Antibody mutations at the interface with ThiS

The target is thiamine biosynthesis protein ThiS from Actinomycetes.

Target sequence: MQIVVNGETAQVKDNLTIAQLVAQLYGSDSGFGIAVAIGDDVLKRAQWESTIICDGDKIEILSAVQGG

Starting antibody Fv, numbered sequentially along its heavy (H:) and light (L:) chains: VH: QLQLQESGPGLVKPSETLTLTCTVSGGSIISAFYHWVWIRQPPGKGLEWIGHILYYDITFYNPSLKSRVTVSVDTSKNQFSLKLNSVAATDTALYYCARFEADPYGTSIEIWGQGTLVTVSS VL: QSALTQPASVSGSPGQSITISCTGTSSEMGDNNFVSWYQQHPGKAPELMIYKDSERPSGVSDRFSGSKSGNTASLTISGLQAEDEADYYCSSNIYGVRYVFGGGTKLTVL

Folding the sequences together gives this model.
């Protein structure tokens, strides 16, 4: 199936989770300083393992920069 | 010692399909946490990322090439491959395969193949 | 799409320090976009000199150092030597979804 990650098209297998995608992009110690959104909805870190990616999902990987 | 070696034709005719294979030795292509990457360098020019494949067969491609390019893995042969359709003279380049570290906190060194020259000519 | 911006050429005399710049957009050169630097001698594959903005692989001289500030990464070579004459490329990892290389810089040692 096809998804979009930060504006880039990716081909992925069915049943891929957000946790798996992030781990492959950033390795096993993933997610320090980043947040993940699907559409406009920012996911909690705890949701990454249970969130299955759907065909056509638009995923944004964001810097989790602390404001002053 | 993990090593990467490109193989494939040195000469391809215009409009045909270029297929290159990268053989991984001294380690497994099934390893998580690495990106398996194709990069090219036209003669006298700079380096250009073509595309890469991750564990779970997740693939990303350079937008300028995505309509013509496929990257795949053959785990039984410990190889990954590049297929570039409808080649033209502008596809003449040194083609490199590489293993890049995915983990921003990892300590693995990038590993590159020696490169293979592909000339597109009639 | 566009290559990261590097000067086309830089020159220096033996013993001097030189700096090669690499500039991209904020989406290419942010805090989570790690920069690598490569040295390429004629006829050879690129060799990694700096990764993760400022780290040196084992075996790379401490004369090579990297830094990044704003949207610009810098490679500094101190104590310039004749064998440093080569092409130098930067690259950035864009969240693991894309890699982008700089256009390259030819270093000449006079």
């Amino acid at each position: 199936m096809q998804i979009v990650v930060n504006g880039e098209t990716a081909q992925v297998k069915d049943n891929l989770t957000i946790a798996q995608l992030v781990a492959q992009l950033y390795g096993s110690d993933s997610g320090f300083g980043i947040a993940v959104a699907i559409g406009d909805d920012v996911l909690k870190r705890a949701q990454w393992e249970s969130t299955i990616i759907c065909d056509g999902d638009k995923i944004e990987i964001l810097s989790a920069v602390q404001g002053g | 010692q993990l090593q990467l070696q490109e193989s494939g034709p040195g000469l391809v005719k215009p409009s045909e399909t270029l297929t290159l294979t990268c053989t991984v030795s001294g380690g497994s292509i099934i390893s998580a946490f690495y990106h398996w990457v194709w990069i090219r360098q036209p003669p006298g020019k700079g380096l250009e990322w073509i595309g890469h494949i991750l564990y779970y067969d997740i693939t990303f491609y350079n937008p300028s090439l995505k309509s013509r390019v496929t990257v795949s893995v053959d785990t039984s042969k410990n190889q990954f491959s590049l297929k570039l359709n409808s080649v033209a003279a502008t596809d003449t380049a040194l083609y490199y395969c590489a293993r890049f570290e995915a983990d921003p906190y990892g300590t693995s060194i990038e590993i590159w193949g020696q490169g293979t020259l592909v000339t597109v000519s009639s | 799409q566009s290559a990261l911006t590097q000067p086309a050429s830089v020159s220096g005399s033996p013993g001097q320090s030189i700096t090669i710049s690499c500039t991209g957009t904020s989406s290419e050169m942010g805090d989570n976009n790690f920069v690598s630097w490569y040295q390429q001698h004629p006829g050879k594959a690129p060799e990694l000199m700096i990764y993760k903005d400022s780290e040196r692989p084992s075996g790379v001289s401490d004369r090579f150092s990297g830094s990044k500030s704003g949207n610009t990464a810098s490679l500094t070579i101190s104590g310039l030597q004749a064998e440093d004459e080569a092409d130098y490329y930067c690259s950035s990892n864009i969240y693991g979804v894309r890699y982008v290389f700089g256009g390259g810089t030819k270093l000449t040692v006079l």

All structures and binding effects described here are computed predictions; none were measured.

1. Would H:D57S raise or lower binding relative to the starting antibody, our first template? Prediction: Neither, most likely. In CDR-H2, H:Asp57 forms a salt bridge with target Lys13 (target residues carry no prefix). Serine only grazes Gln11 and Lys13, so the charge pair appears dispensable. The template stays.

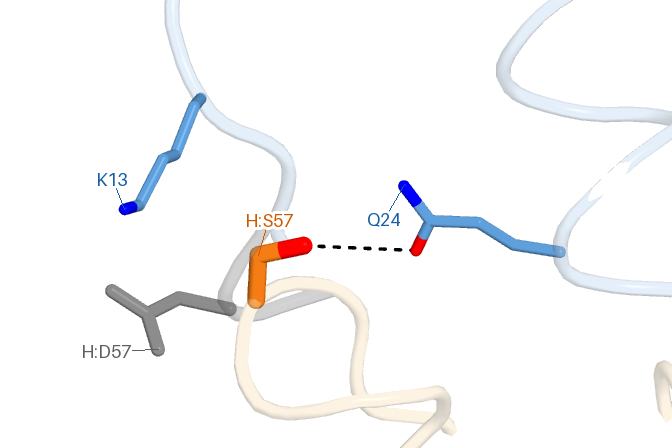
H:D57S with target Lys13 and Gln24, showing the old side chain in gray, the new in orange and target residues in blue. Throughout, dashed lines are the polar contacts of just the one model drawn; the text goes by what most predictions agree on, which may be fewer bonds.

2. If H:F33H were the only difference from the template, would binding remain the same? Prediction: Yes, roughly. In CDR-H1, H:Phe33 rests against Ser28, whereas histidine hydrogen-bonds to the Gly27 backbone. Other contacts come and go, perhaps balancing out, and phenylalanine stays.

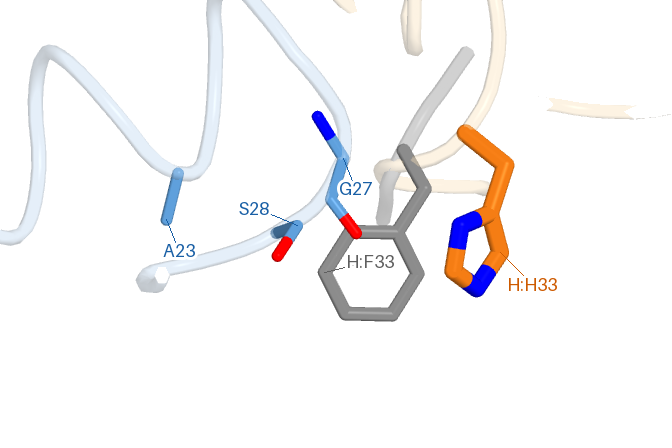
H:F33H with target Ala23, Gly27 and Ser28.

3. So if we introduce H:F33T, does binding go down? Prediction: No, it holds about steady. Threonine gives up Ser28 and finds no lasting partner, suggesting that the ring contributes little in this template, which we keep.

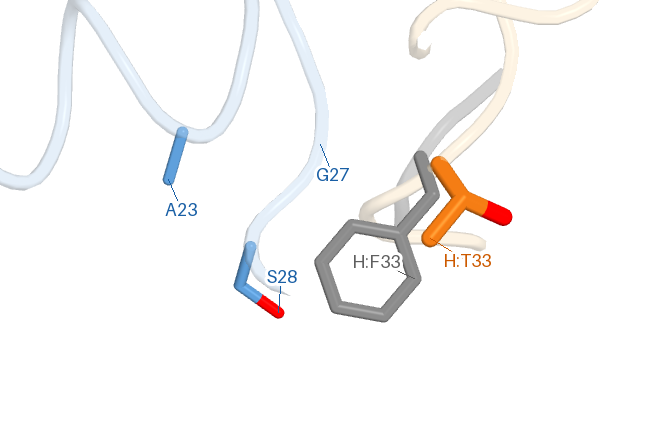
H:F33T with target Ala23, Gly27 and Ser28.

4. For H:I58Y, which way does binding move, if at all? Prediction: Sharply downward. H:Ile58 in CDR-H2 nestles among Val12, Leu16, Leu21 and Gln24. The tyrosine variant cannot be placed reliably, but a larger ring with a polar tip plausibly fits this mostly hydrophobic patch poorly.

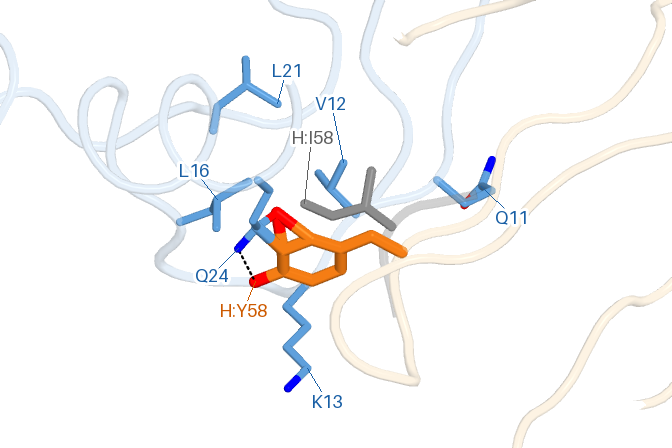
H:I58Y with target Val12, Leu16, Leu21 and Gln24.

5. What would you expect L:Y95N to do to binding, if anything? Prediction: Probably weaken it. L:Tyr95 in CDR-L3 lies against Tyr26 and Ile61. With asparagine, the modelled arrangement is too uncertain to show what replaces these contacts, so the cause remains open.

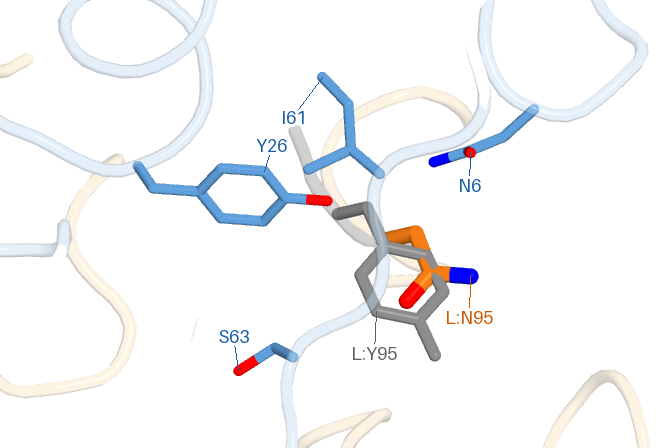
L:Y95N with target Asn6, Tyr26, Ile61 and Ser63.

6. Relative to the template, would H:P104G raise or lower binding? Prediction: Raise it, most likely. H:Pro104 in CDR-H3 leans on Tyr26; glycine instead makes a backbone-to-backbone hydrogen bond with it. H:Ala102 gains contact with Tyr26, and new hydrogen bonds join L:Tyr95 to Tyr26 and H:His35 to the Leu25 backbone. Glycine has the flexibility and amide hydrogen that proline lacks, which may let the loop settle. This becomes the template.

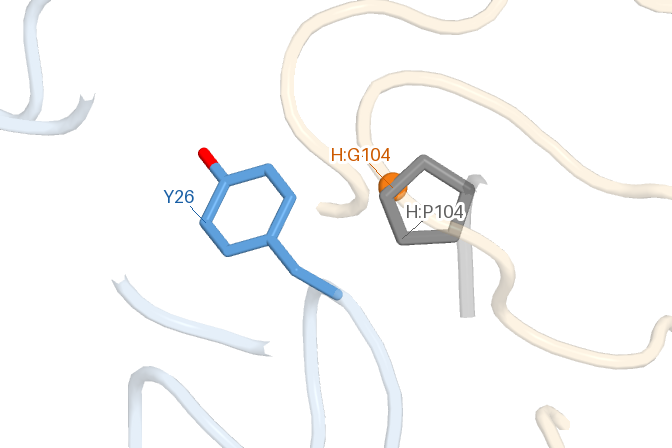
H:P104G with target Tyr26.

7. If H:A32E were the only change, would binding remain the same? Prediction: No, it would increase. H:Ala32 in CDR-H1 scarcely reaches Gln24 on the target helix. Glutamate lies against that residue and hydrogen-bonds to it, probably because the longer side chain brings an acceptor within reach of the amide. The mutation joins the template.

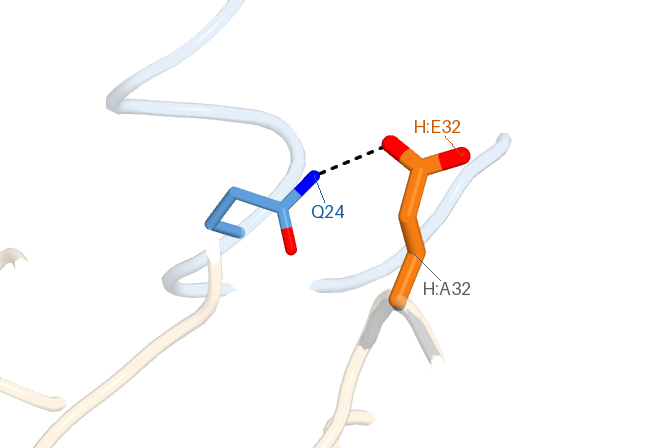
H:A32E with target Gln24.

8. So if we introduce H:D103Y, does binding go down? Prediction: Yes, it drops. H:Asp103 in CDR-H3 bonds backbone to backbone with Tyr26. Tyrosine touches Tyr26 but bonds to Leu25 instead, and the L:Tyr95 backbone loses its bond to Tyr26. The added bulk seems to disturb this network.

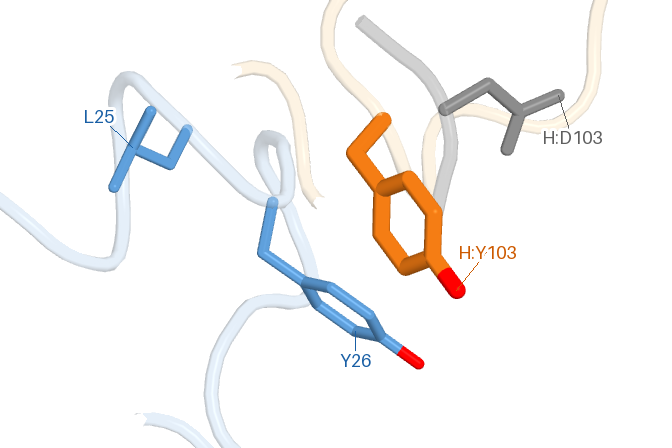
H:D103Y with target Leu25 and Tyr26, the old binder overlaid on the new pose.

9. For H:F33W, what is the direction of any change in binding? Prediction: Steeply downward. H:Phe33 now contacts Ala23, Gln24, Gly27 and Ser28, and its backbone bonds to Gln24. Tryptophan retains only Ser28, while H:Glu32 loses Gln24. A site that was tolerant in the starting antibody now appears too snug for the larger ring.

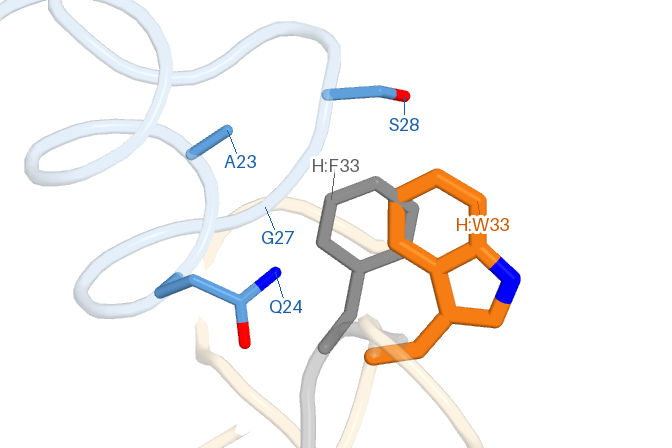
H:F33W with target Ala23, Gln24, Gly27 and Ser28.

10. What would you expect from L:Y95A? Prediction: Probably little change in binding. Alanine loses the tyrosine's current contact with Asn6 but keeps the backbone bond to Tyr26. Elsewhere, new H:Tyr105 hydrogen bonds may offset losses at H:His35 and L:Asn32. The ring looks dispensable here, so its absence alone may not explain the earlier asparagine result. The template is unchanged.

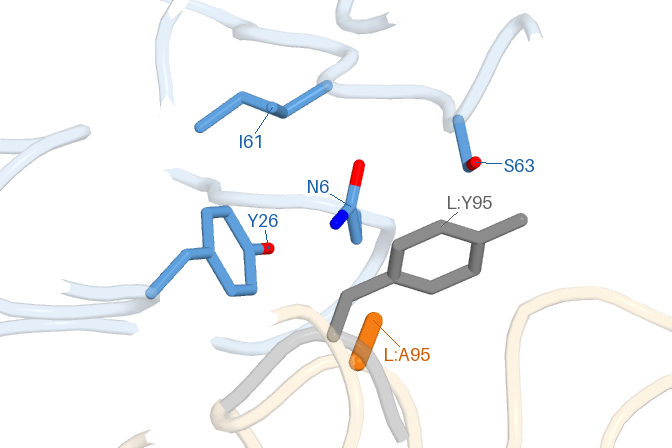
L:Y95A with target Asn6, Tyr26, Ile61 and Ser63.

11. Would H:Y56S raise or lower binding? Prediction: Lower it greatly. H:Tyr56 in CDR-H2 covers Leu16, Gln20 and Gln24 and hydrogen-bonds to Gln20. Serine bonds to Gln24, but H:Glu32 and H:Phe33 lose their own bonds there. Its polar contacts apparently cannot replace the ring's broad surface.

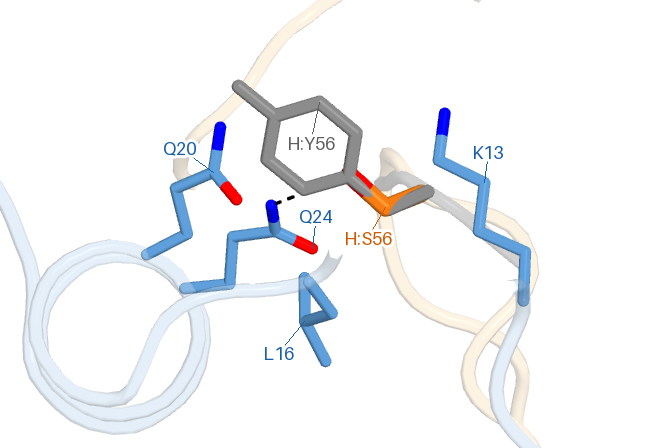
H:Y56S with target Leu16, Gln20 and Gln24.

12. With H:F33L as the only difference, would binding stay the same? Prediction: No, it would decrease. Leucine keeps phenylalanine's contacts with Gln24 and Gly27 but misses Ala23 and Ser28. In this template, a flat ring seems to span the end of the helix better than a branched chain.

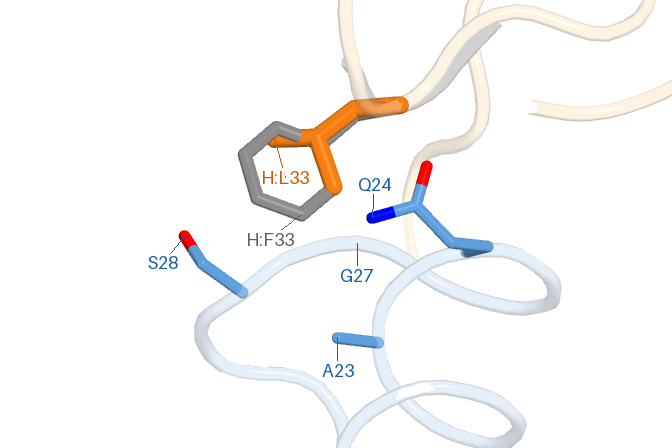
H:F33L with target Ala23, Gln24, Gly27 and Ser28.

13. If we introduce H:G104S, does binding go down? Prediction: Yes, it falls. Serine loses glycine's backbone bond to Tyr26 and holds no stable contact, and the L:Tyr95 bond to Tyr26 also disappears. Since both serine and proline trail glycine, this loop may need a shape that side chains hinder.

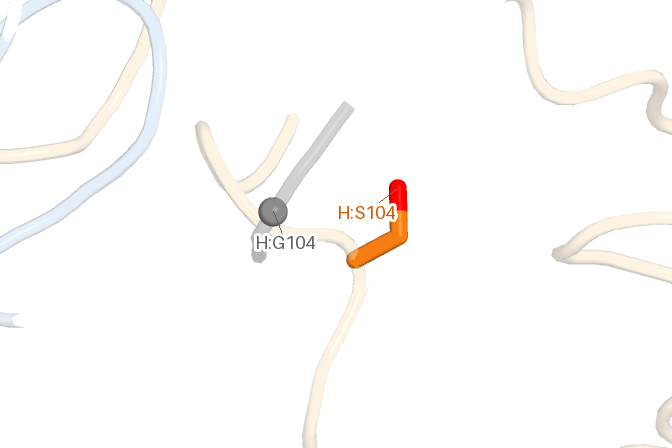
H:G104S, with the old binder overlaid on the new pose.

14. For H:Y55N, which way does binding move, if at all? Prediction: Downward. H:Tyr55 in CDR-H2 sits against Gln24. Asparagine keeps that contact and adds a backbone bond, yet H:Glu32 and H:Phe33 lose their bonds to Gln24. The tyrosine may help position CDR-H1.

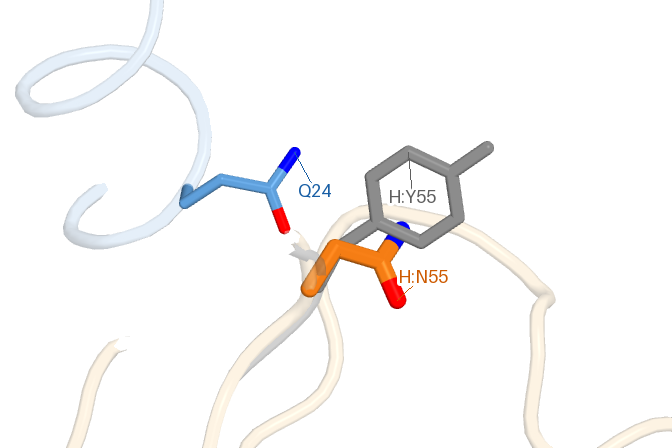
H:Y55N with target Gln24.

15. What might H:F60S do to binding, if anything? Prediction: Probably weaken it severely. H:Phe60 in CDR-H2 fits against Val5, Ala10 and Leu25, bridging the target's strands and helix. Serine merely brushes Thr9 and Ala10, presumably leaving that hydrophobic patch unfilled. H:Glu32 also loses Gln24.

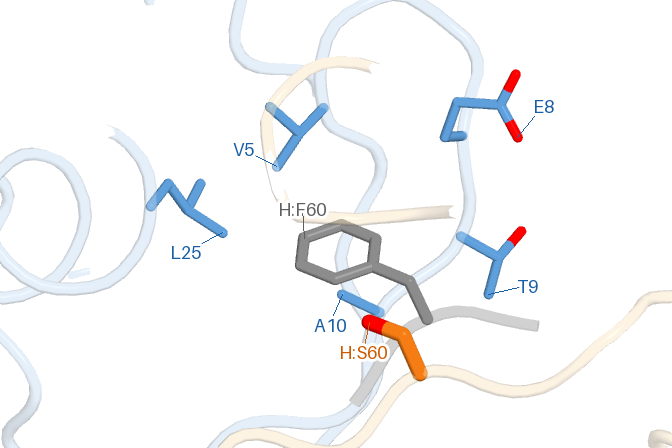
H:F60S with target Val5, Thr9, Ala10 and Leu25.

16. Relative to the template, would H:F60L raise or lower binding? Prediction: Lower it, most likely. Of phenylalanine's partners, leucine keeps only Ala10, and H:Glu32 again loses Gln24. The penalty is milder than with serine, suggesting that hydrophobicity helps but reach matters too.

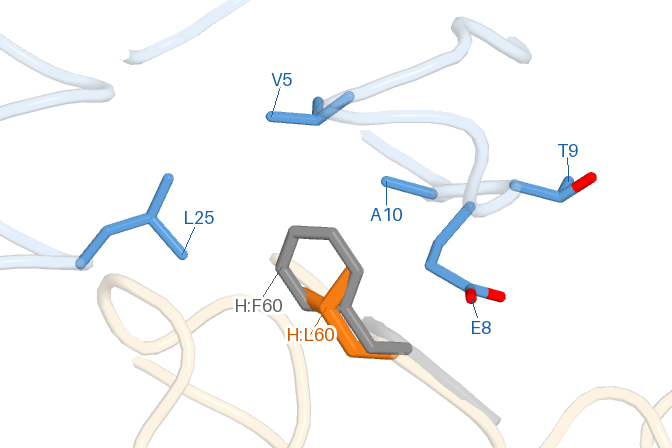
H:F60L with target Val5, Ala10 and Leu25.

17. If H:Y105F were the only difference, would binding remain the same? Prediction: No, it would increase. H:Tyr105 in CDR-H3 contacts Tyr26 and Ile34. Phenylalanine keeps both and adds Ile61 and Ser63, although L:Asn32 loses its hydrogen bond to Ser63. Removing the hydroxyl probably lets the ring sit closer against this largely nonpolar surface. This becomes the template.

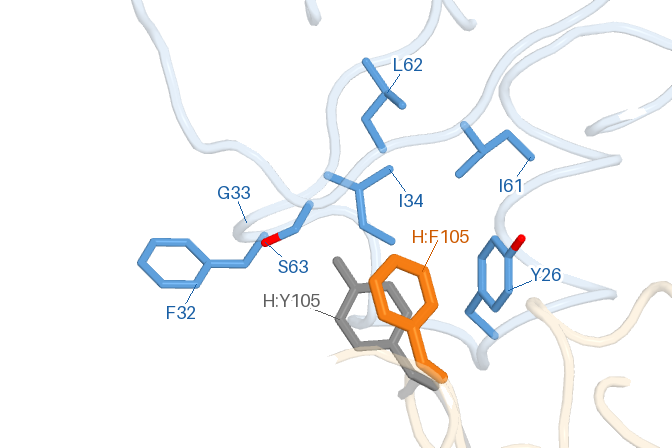
H:Y105F with target Tyr26, Ile34, Ile61 and Ser63.

18. So if we introduce H:D57I, does binding go down? Prediction: Yes, it drops steeply. H:Asp57 now only skims Gln11 and Lys13; isoleucine does likewise and grazes Val12, so local contacts explain little. However, H:Glu32 loses Gln24 and H:Phe33 loses Ala23. Because serine was tolerated earlier, a loop shift caused by the branched, hydrophobic side chain seems likelier than an effect of lost charge.

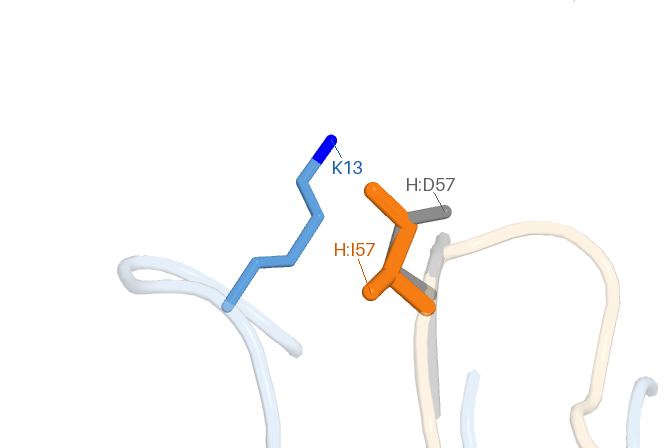
H:D57I with target Lys13.

The best design carries H:A32E, H:P104G and H:Y105F, and is predicted to bind far better than the starting antibody, with a confidently modelled interface.

Final sequence: VH: QLQLQESGPGLVKPSETLTLTCTVSGGSIISEFYHWVWIRQPPGKGLEWIGHILYYDITFYNPSLKSRVTVSVDTSKNQFSLKLNSVAATDTALYYCARFEADGFGTSIEIWGQGTLVTVSS VL: QSALTQPASVSGSPGQSITISCTGTSSEMGDNNFVSWYQQHPGKAPELMIYKDSERPSGVSDRFSGSKSGNTASLTISGLQAEDEADYYCSSNIYGVRYVFGGGTKLTVL

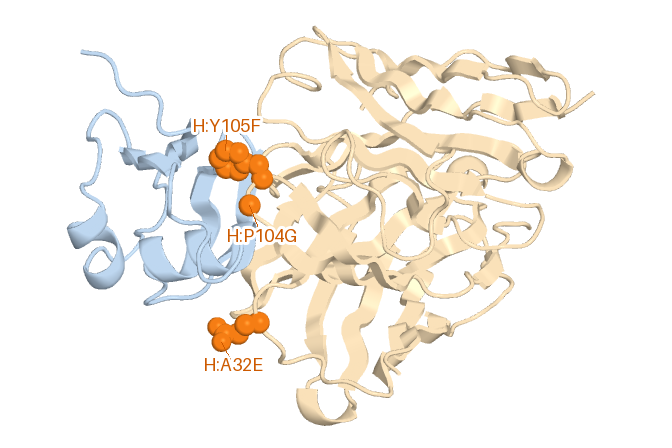
The final complex, with the target in pale blue, the binder in pale orange and side chains that differ from the start as orange spheres.

What, then, does ThiS want from a binder? The predictions favor well-fitted hydrophobic side chains: H:Ile58 against Val12, Leu16 and Leu21; H:Phe60 across Val5, Ala10 and Leu25; and H:Phe105 against Tyr26, Ile34 and Ile61. Around Gln24, they favor a long hydrogen-bonding side chain, H:Glu32, supported by the rings of H:Phe33, H:Tyr55 and H:Tyr56. At Tyr26, they favor backbone hydrogen bonds, with glycine at H:104.

They argue against extra bulk at H:33, H:58, H:103 and H:104, and against shrinking the rings at H:55, H:56 and H:60, or at H:33 once it is fully engaged. Even the more forgiving positions appear selective: in the templates tested, H:57 accepts serine but not isoleucine, and L:95 accepts alanine but not asparagine.